Side-chain swaps in a minibinder against chorismate mutase

The target was chorismate mutase, with the sequence: MTDLPLPGSAPGRPSRTSTALPHEESTMTLQTLPTSDKATTEAAIADLRSSIDELDAEILALLERRRELSETVQEVRIAAGGRRTEFSRENVIIKRYADRFGRPGSAIAMKLLEICRGTIKVSR

The starting minibinder had the sequence: QEEEEEEEEILEEIYRLAIEIIRRLKRRFSKEEAEIYLDYLEYYMYLVEKGEIEDALEALKELKRYI

Folding the sequences together gives this model.
């Protein structure tokens, strides 16, 4: 009886209360409803903002990893006698972001590519 | 002297390509789609301002091929 979708997805329990371990710190969400709706709303917003902060940290880490890989690719291309930047590749990347988010997506991609191209580190 | 003449020829080709790209965008795309690719063009034309004219030329050639 291998139940990949069933035990963790037992929807009856978590879908009802959305709180599995209620103690004071984990009760900042809907369990503070008996008080003012403003205070409950503020607690829910704070929880969502904490989750967003975690996502932003992950996004930043991914950007740094991407920058490191891009710098390595640039070094390899230069060592092989090519251009530092392959613009056919940049066009594809920008389109991928634009297809998802429109012009704001293009702007994100262009800034990301500028960061990842950076300045060549000429350290002596 | 010879470098300045060569640089001027590259710049002339860049601007010719930019005009050609703009004409192609107006002919092939809706206004909204064309605006996205005009953003690409502006992005690559900034390389000229940074003095990277050989890269700018290559970027515009690739952009024209892409659209």
């Amino acid at each position: 009886m291998t139940d990949l979708p069933l035990p963790g997805s037992a929807p009856g329990r978590p879908s009802r209360t959305s709180t599995a371990l209620p103690h004071e710190e984990s009760t900042m969400t809907l369990q503070t409803l008996p008080t003012s709706d403003k205070a409950t709303t503020e607690a829910a917003i704070a929880d969502l903002r904490s989750s967003i902060d975690e996502l932003d940290a992950e996004i930043l880490a991914l950007l740094e990893r991407r920058r490191e890989l891009s710098e390595t690719v640039q070094e390899v291309r230069i060592a092989a006698g090519g251009r530092r930047t392959e613009f056919s590749r940049e066009n594809v990347i920008i389109k991928r972001y634009a297809d998802r988010f429109g012009r704001p997506g293009s702007a994100i991609a262009m800034k990301l590519l500028e960061i990842c191209r950076g300045t060549i580190k000429v350290s002596r | 002297q010879e470098e300045e003449e060569e640089e001027e020829e590259i710049l002339e080709e860049i601007y010719r390509l930019a005009i050609e790209i703009i004409r192609r965008l107006k002919r092939r795309f809706s206004k909204e789609e064309a605006e996205i690719y005009l953003d690409y063009l502006e992005y690559y034309m900034y390389l000229v301002e940074k003095g990277e004219i050989e890269d700018a030329l290559e970027a515009l050639k690739e952009l024209k091929r892409y659209i």

All structures and all gains or losses in binding were computed predictions, and none was checked by experiment.

The first mutant changed the binder from L to Y at position 47, E to P at position 52 and E to D at position 54. L47, in the second helix, had rested against the target's F87, while E54 grazed the target's R83 and E52, in a loop, had no lasting partner. The mutant ranked lower, so the starting sequence remained the working design. Y47 still met F87 and added a hydrogen bond to the target's R117, and the contacts offered no clear reason for the loss.

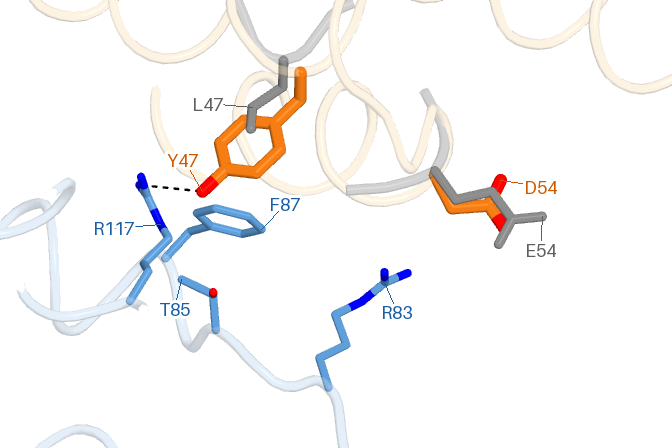
L to Y at position 47 and E to D at position 54 near target R83, F87 and R117, with old side chains gray, new ones orange and target residues blue. Dashes in these pictures mark polar contacts in a single prediction; the discussion ignores those that don't recur across predictions.

In the third helix, Y to F at position 66 removed the hydroxyl from a ring that lay against the target's N91 and K95. This mutant ranked higher and became the working design. F66 kept both neighbors and also reached the target's V92, which suggested that a wholly nonpolar ring suited this patch better.

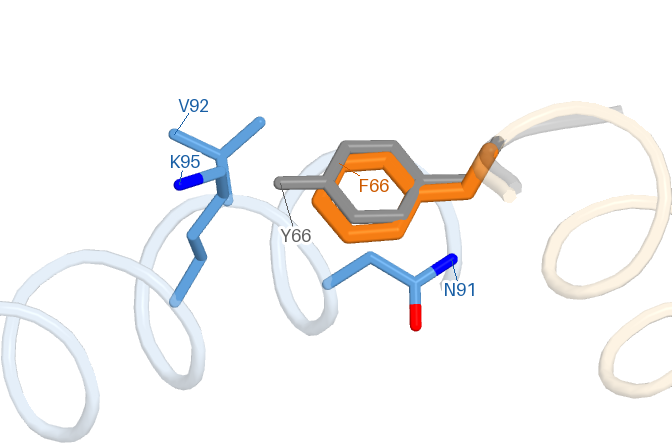
Y to F at position 66, beside target N91, V92 and K95.

Next came E to R at position 35, D to S at position 39 and E to A at position 58. Binder E35 and D39 had each formed a salt bridge with the target's R103, and E58 had leaned on the target's R83 and F87. The combination ranked lower. A58 retained its neighbors, but both salt bridges were gone and R35 put a positive charge beside R103, a plausible source of the loss.

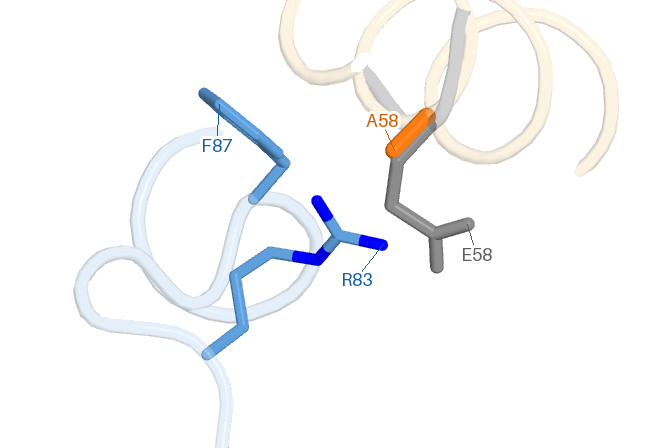
E to A at position 58, with target R83 and F87.

A single swap, F to L at position 66, replaced the ring that touched the target's N91, V92 and K95. It ranked far lower. Leucine reached only N91, so being hydrophobic was apparently not enough without the breadth of an aromatic ring.

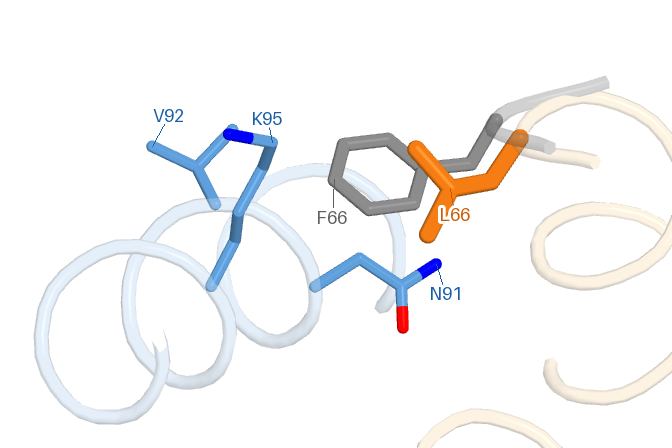
F to L at position 66, facing target N91, V92 and K95.

Another mutant combined L to I at position 47, D to N at position 55 and E to D at position 58. All three old residues had touched the target's F87, and D55 had formed a salt bridge with the target's R83. Conservative as the swaps were, the mutant ranked far lower and could not be placed reliably on the target. Removing a charge while reshaping the surroundings of F87 may have been too much at once.

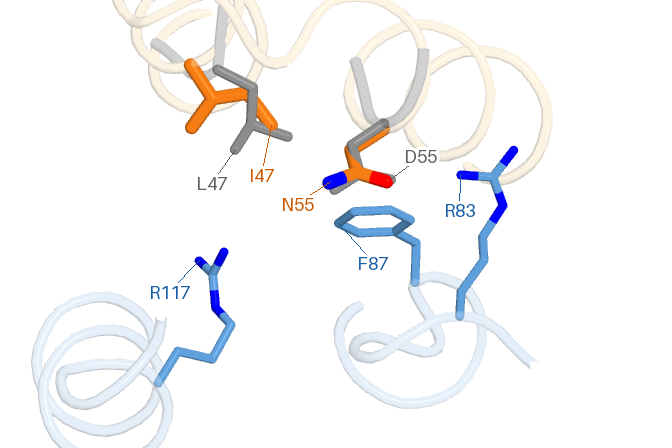
D to N at position 55 and L to I at position 47, overlaid on the earlier pose near target R83, F87 and R117.

D to E at position 39 was tried with E to P at position 58 and F to I at position 66. On the target, the old residues had met R103, the R83 and F87 pair, and the patch around V92, respectively. The result ranked far lower, with no dependable binding arrangement. Proline could have disrupted the third helix, and isoleucine lacked a ring just as leucine had, but their effects could not be separated.

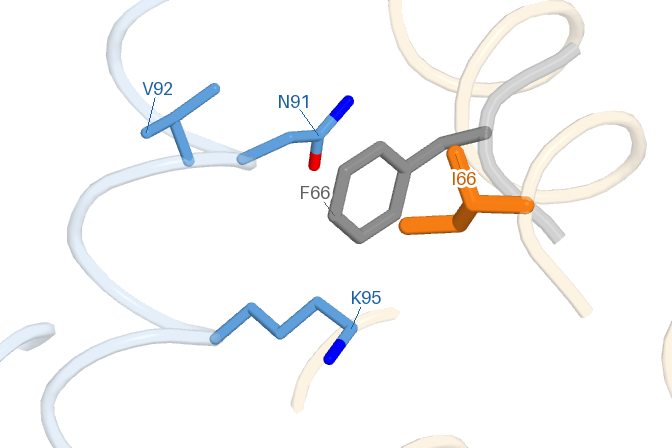
F to I at position 66, shown with target N91, V92 and K95.

The next swaps were Y to Q at position 44, L to V at position 47 and L to D at position 63. Binder Y44 had lain against the target's F87 and N91 and hydrogen-bonded to the latter, while binder L47 touched F87 and L63 only brushed N91. This mutant ranked far lower, and its placement was uncertain. It probably lost packing around F87, and a charge in place of a helical leucine may also have unsettled the binder's fold.

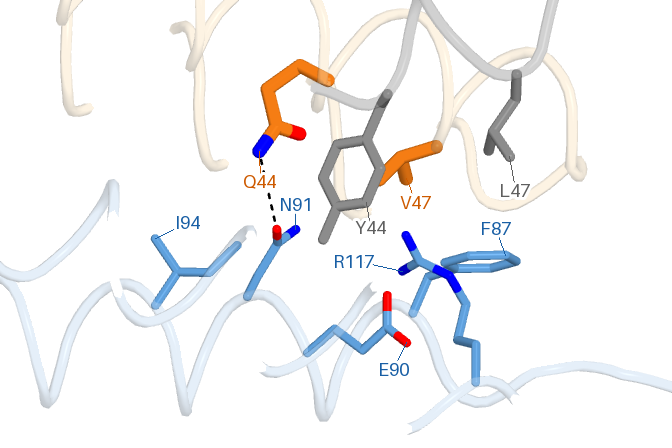
Y to Q at position 44 and L to V at position 47, near target F87, N91 and I94.

Y to F at position 44 came with E to D at position 52 and E to T at position 58. The tyrosine had supplied a hydrogen bond to the target's N91, E58 had touched the target's R83 and F87, and E52 had been free of steady contact. The mutant ranked far lower, and no trustworthy complex emerged. The missing hydroxyl might have mattered, as might threonine's poor fit to a helix.

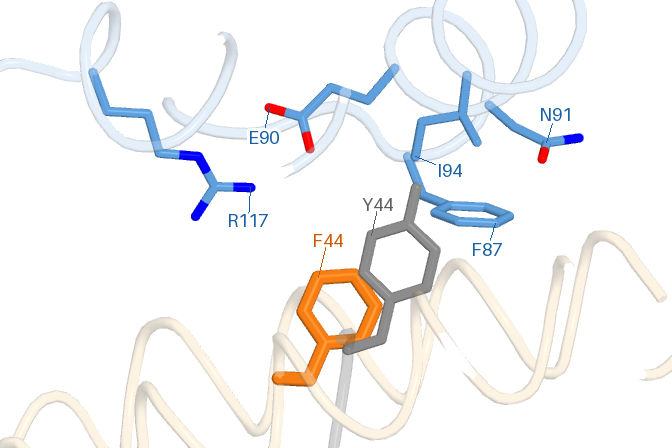
Y to F at position 44, among target F87, E90, N91 and I94.

A further mutant carried D to R at position 39, E to A at position 58 and F to Y at position 66. These altered a salt-bridge partner of target R103, a neighbor of target F87 and the ring beside target V92. It ranked far lower, without a settled position on the target. Tyrosine had already proved the poorer ring at position 66, and the new arginine would be expected to repel R103.

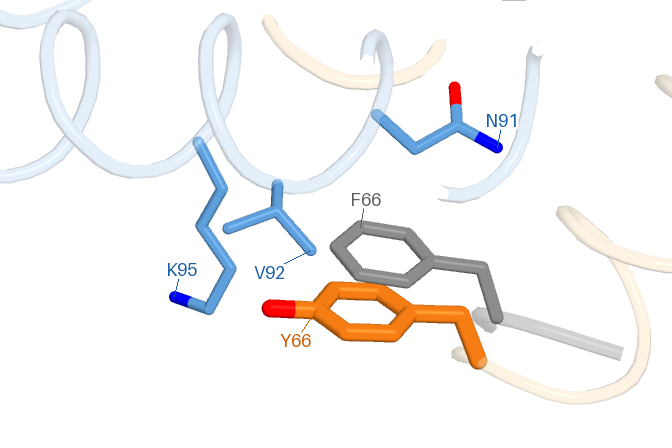
F to Y at position 66, next to target N91, V92 and K95.

Y to W at position 43 was joined by L to Q at position 47 and E to A at position 54. Binder Y43 had hydrogen-bonded to the target's E90 and R117 and nestled against its I94, M110 and E114. L47 had met target F87, and E54 had skimmed target R83. The mutant ranked far lower. The binder sat differently, with W43 against the target's T85, F87, E90 and R117, perhaps because the larger ring did not fit the old site.

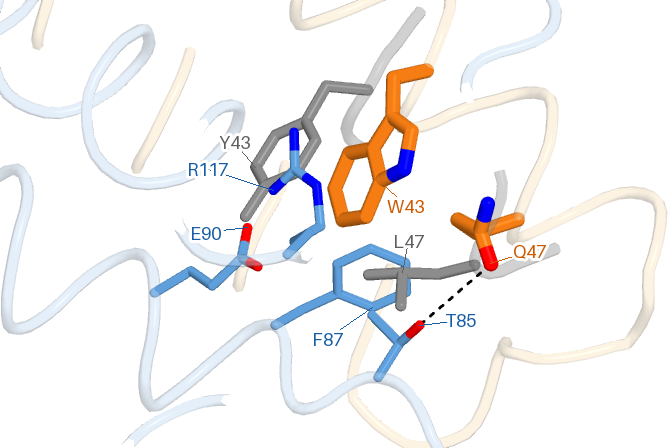
Y to W at position 43 and L to Q at position 47, with the old binder overlaid on the new pose near target T85, F87, E90 and R117.

The following mutant had K to R at position 26, Y to M at position 40 and K to R at position 50. Neither lysine had a regular contact, whereas Y40 had touched the target's N91, I94 and M110 and hydrogen-bonded to the backbone of its N91 and K95. The set ranked higher, and all three swaps entered the working design. M40 kept the packing without the hydrogen bonds, R50 made a backbone hydrogen bond with target R124, and R26 remained unengaged. Binder I36 and Y37 gained contact with target A98 and K95, respectively, while binder E62 left target S88. A flexible methionine may have let the second helix settle more snugly, though no swap was tested alone.

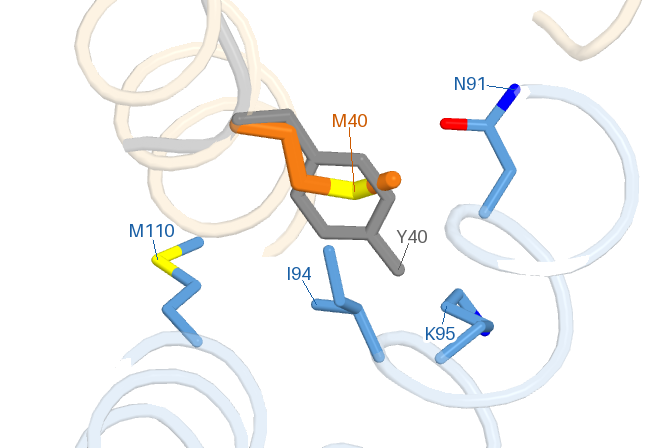
Y to M at position 40, with target N91, I94, K95 and M110.

E to R at position 35, E to K at position 58 and A to L at position 59 were then made together. E35 had paired with the target's R103, and the other two had bordered the target's F87. This version ranked far lower and gave no reliable complex. Positive charges near the target's R103 and R83 were likely liabilities, and leucine may have crowded F87.

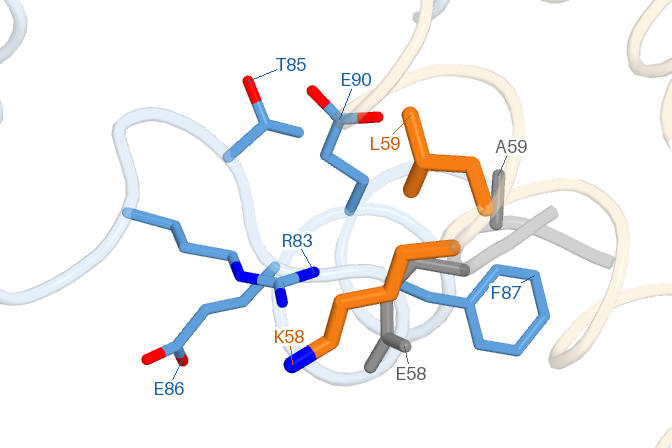
E to K at position 58 and A to L at position 59, near target R83, E86 and F87.

On its own, Y to W at position 44 enlarged the ring that met the target's F87 and N91. The swap ranked far lower, leaving the binder's placement unresolved. The site apparently had little tolerance for a change in ring size or in the geometry of the hydrogen bond to N91.

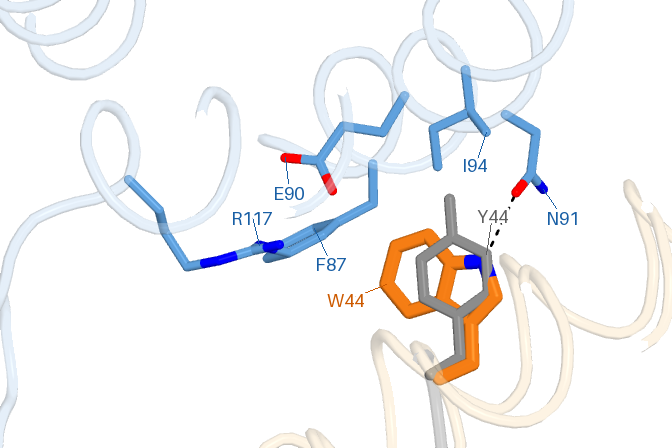
Y to W at position 44, beside target F87, E90 and N91.

I to E at position 36 put a charge where the binder had rested on the target's A98 and R103. It ranked lower. E36 formed a salt bridge with the target's K95, but the old packing vanished, as did the contact between binder Y37 and K95. The ion pair seemingly did not repay the loss of nonpolar contact.

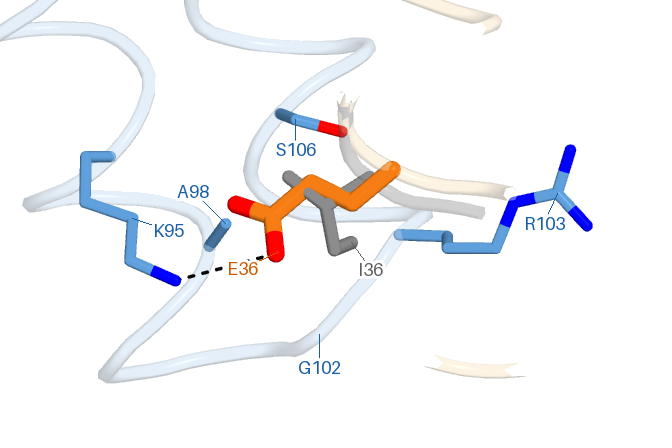
I to E at position 36, with target K95, A98 and R103.

R to P at position 50 was combined with E to Q at position 52 and L to K at position 63. R50 had made the backbone hydrogen bond with target R124, while E52 and L63 had only glanced off target I120 and N91. The mutant ranked far lower, and its binding geometry was unclear. Since the old contacts were sparse, damage to the binder's own structure from proline or lysine was a reasonable guess.

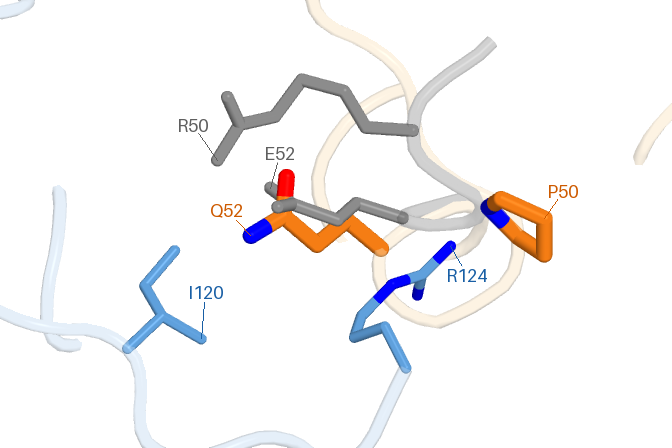
E to Q at position 52 and R to P at position 50, overlaid on the earlier pose near target I120 and R124.

Around the end of the second helix came L to V at position 47, G to Y at position 51 and E to W at position 52. L47 had pressed on target F87, and the two loop residues had lightly touched target R124 and I120. Together the swaps ranked far lower. W52 reached target R117 and Y51 found no partner. V47 met target E114, binder V48 took over at F87, and binder Y43 lost its hydrogen bond to target E90, suggesting an unfavorable shift of the helix.

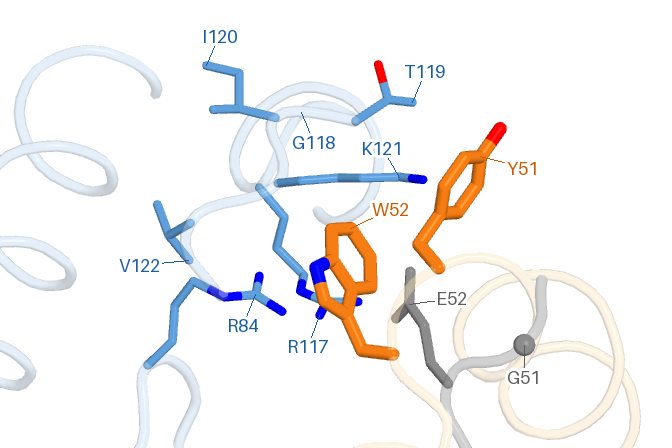
E to W at position 52 and G to Y at position 51, near target R117, I120 and K121.

Another set comprised K to G at position 31, Y to F at position 43 and Y to K at position 46. Of the old residues only Y43 had steadily engaged the target, through packing and its hydrogen bonds to E90 and R117. The mutant ranked higher and was carried forward whole as the working design. F43 lay against the target's I94, M110, L113, E114 and R117, and K46 formed a salt bridge with E114 despite the nearby positive charge of target K111. G31 made no contact, but binder E32 now met target G102 and R103 and hydrogen-bonded to the R103 backbone. The nonpolar ring, the ion pair and a more pliable loop could each have contributed.

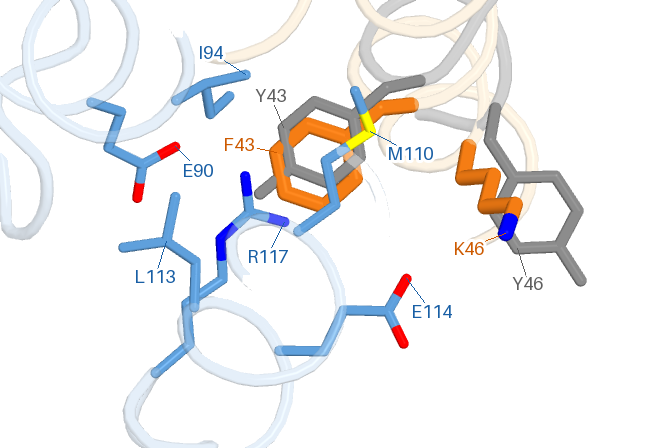
Y to F at position 43 and Y to K at position 46, with target I94, M110, L113, E114 and R117.

E to Q at position 7 accompanied I to R at position 36 and D to Y at position 39. E7 had no stable contact, I36 had touched target A98 and R103, and D39 had paired with R103 while resting on target M110. This mutant ranked lower. R36 gained a salt bridge with target D99, and Y39 spread over target R103, S106, A107 and M110. Those additions probably did not offset the loss of the D39 salt bridge and of binder E32's contacts.

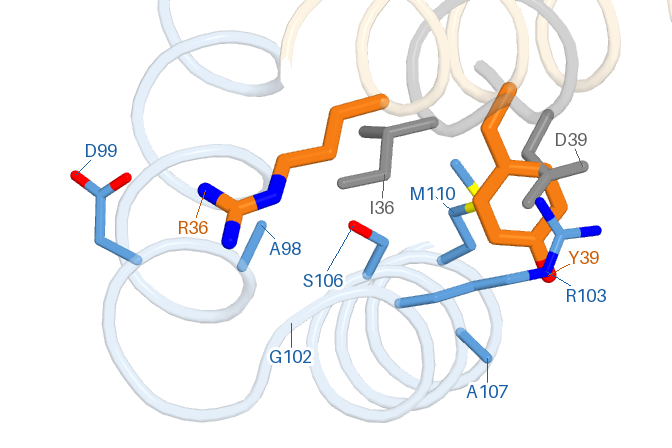
I to R at position 36 and D to Y at position 39, near target A98, D99, R103 and M110.

E to K at position 7 was tried with E to A at position 35 and I to V at position 67. Only E35 had a steady partner, the target's R103. The mutant ranked about level with the working design and was not adopted. A35 still touched R103, so the salt bridge from this position appeared dispensable while binder D39 remained.

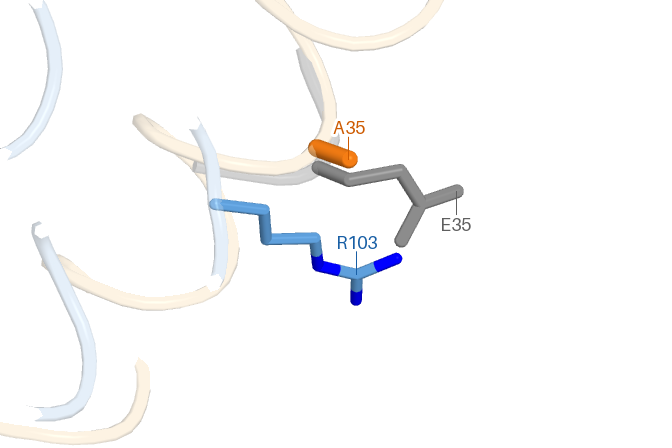
E to A at position 35, beside target R103.

The best design overall ranked far higher than the start and had a confidently predicted interface. It carried R26, G31, M40, F43, K46, R50 and F66 in the sequence: QEEEEEEEEILEEIYRLAIEIIRRLRRRFSGEEAEIYLDMLEFYMKLVERGEIEDALEALKELKRFI

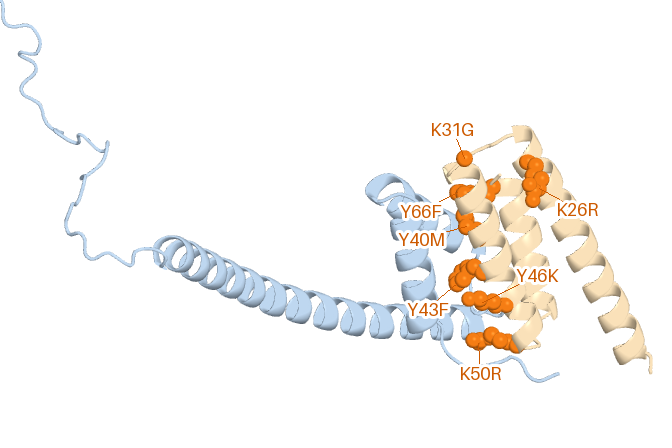
The final complex, with the target pale blue, the binder pale orange and side chains that differ from the start as orange spheres.

The predictions favored an interface carried by the binder's second and third helices. Against the target's I94 and M110, they favored nonpolar M40 and F43, with K46 nearby to pair with target E114, although each arrived alongside other swaps. Single swaps gave the firmest preferences: phenylalanine over tyrosine or leucine at position 66, tyrosine over tryptophan at position 44, and isoleucine over glutamate at position 36. The target's F87 was best surrounded by binder Y44, L47, D55, E58, a small A59 and E62. Acids suited the target's arginines, with binder D55 at R83 and binder E32 and D39 at R103, while position 35 tolerated alanine. The predictions argued, mostly from combined swaps, against positive charges facing those arginines, tryptophan at position 43, proline in the helices and charge at position 63. A new hydrogen bond or salt bridge did not by itself improve predicted binding when it displaced well-fitted packing.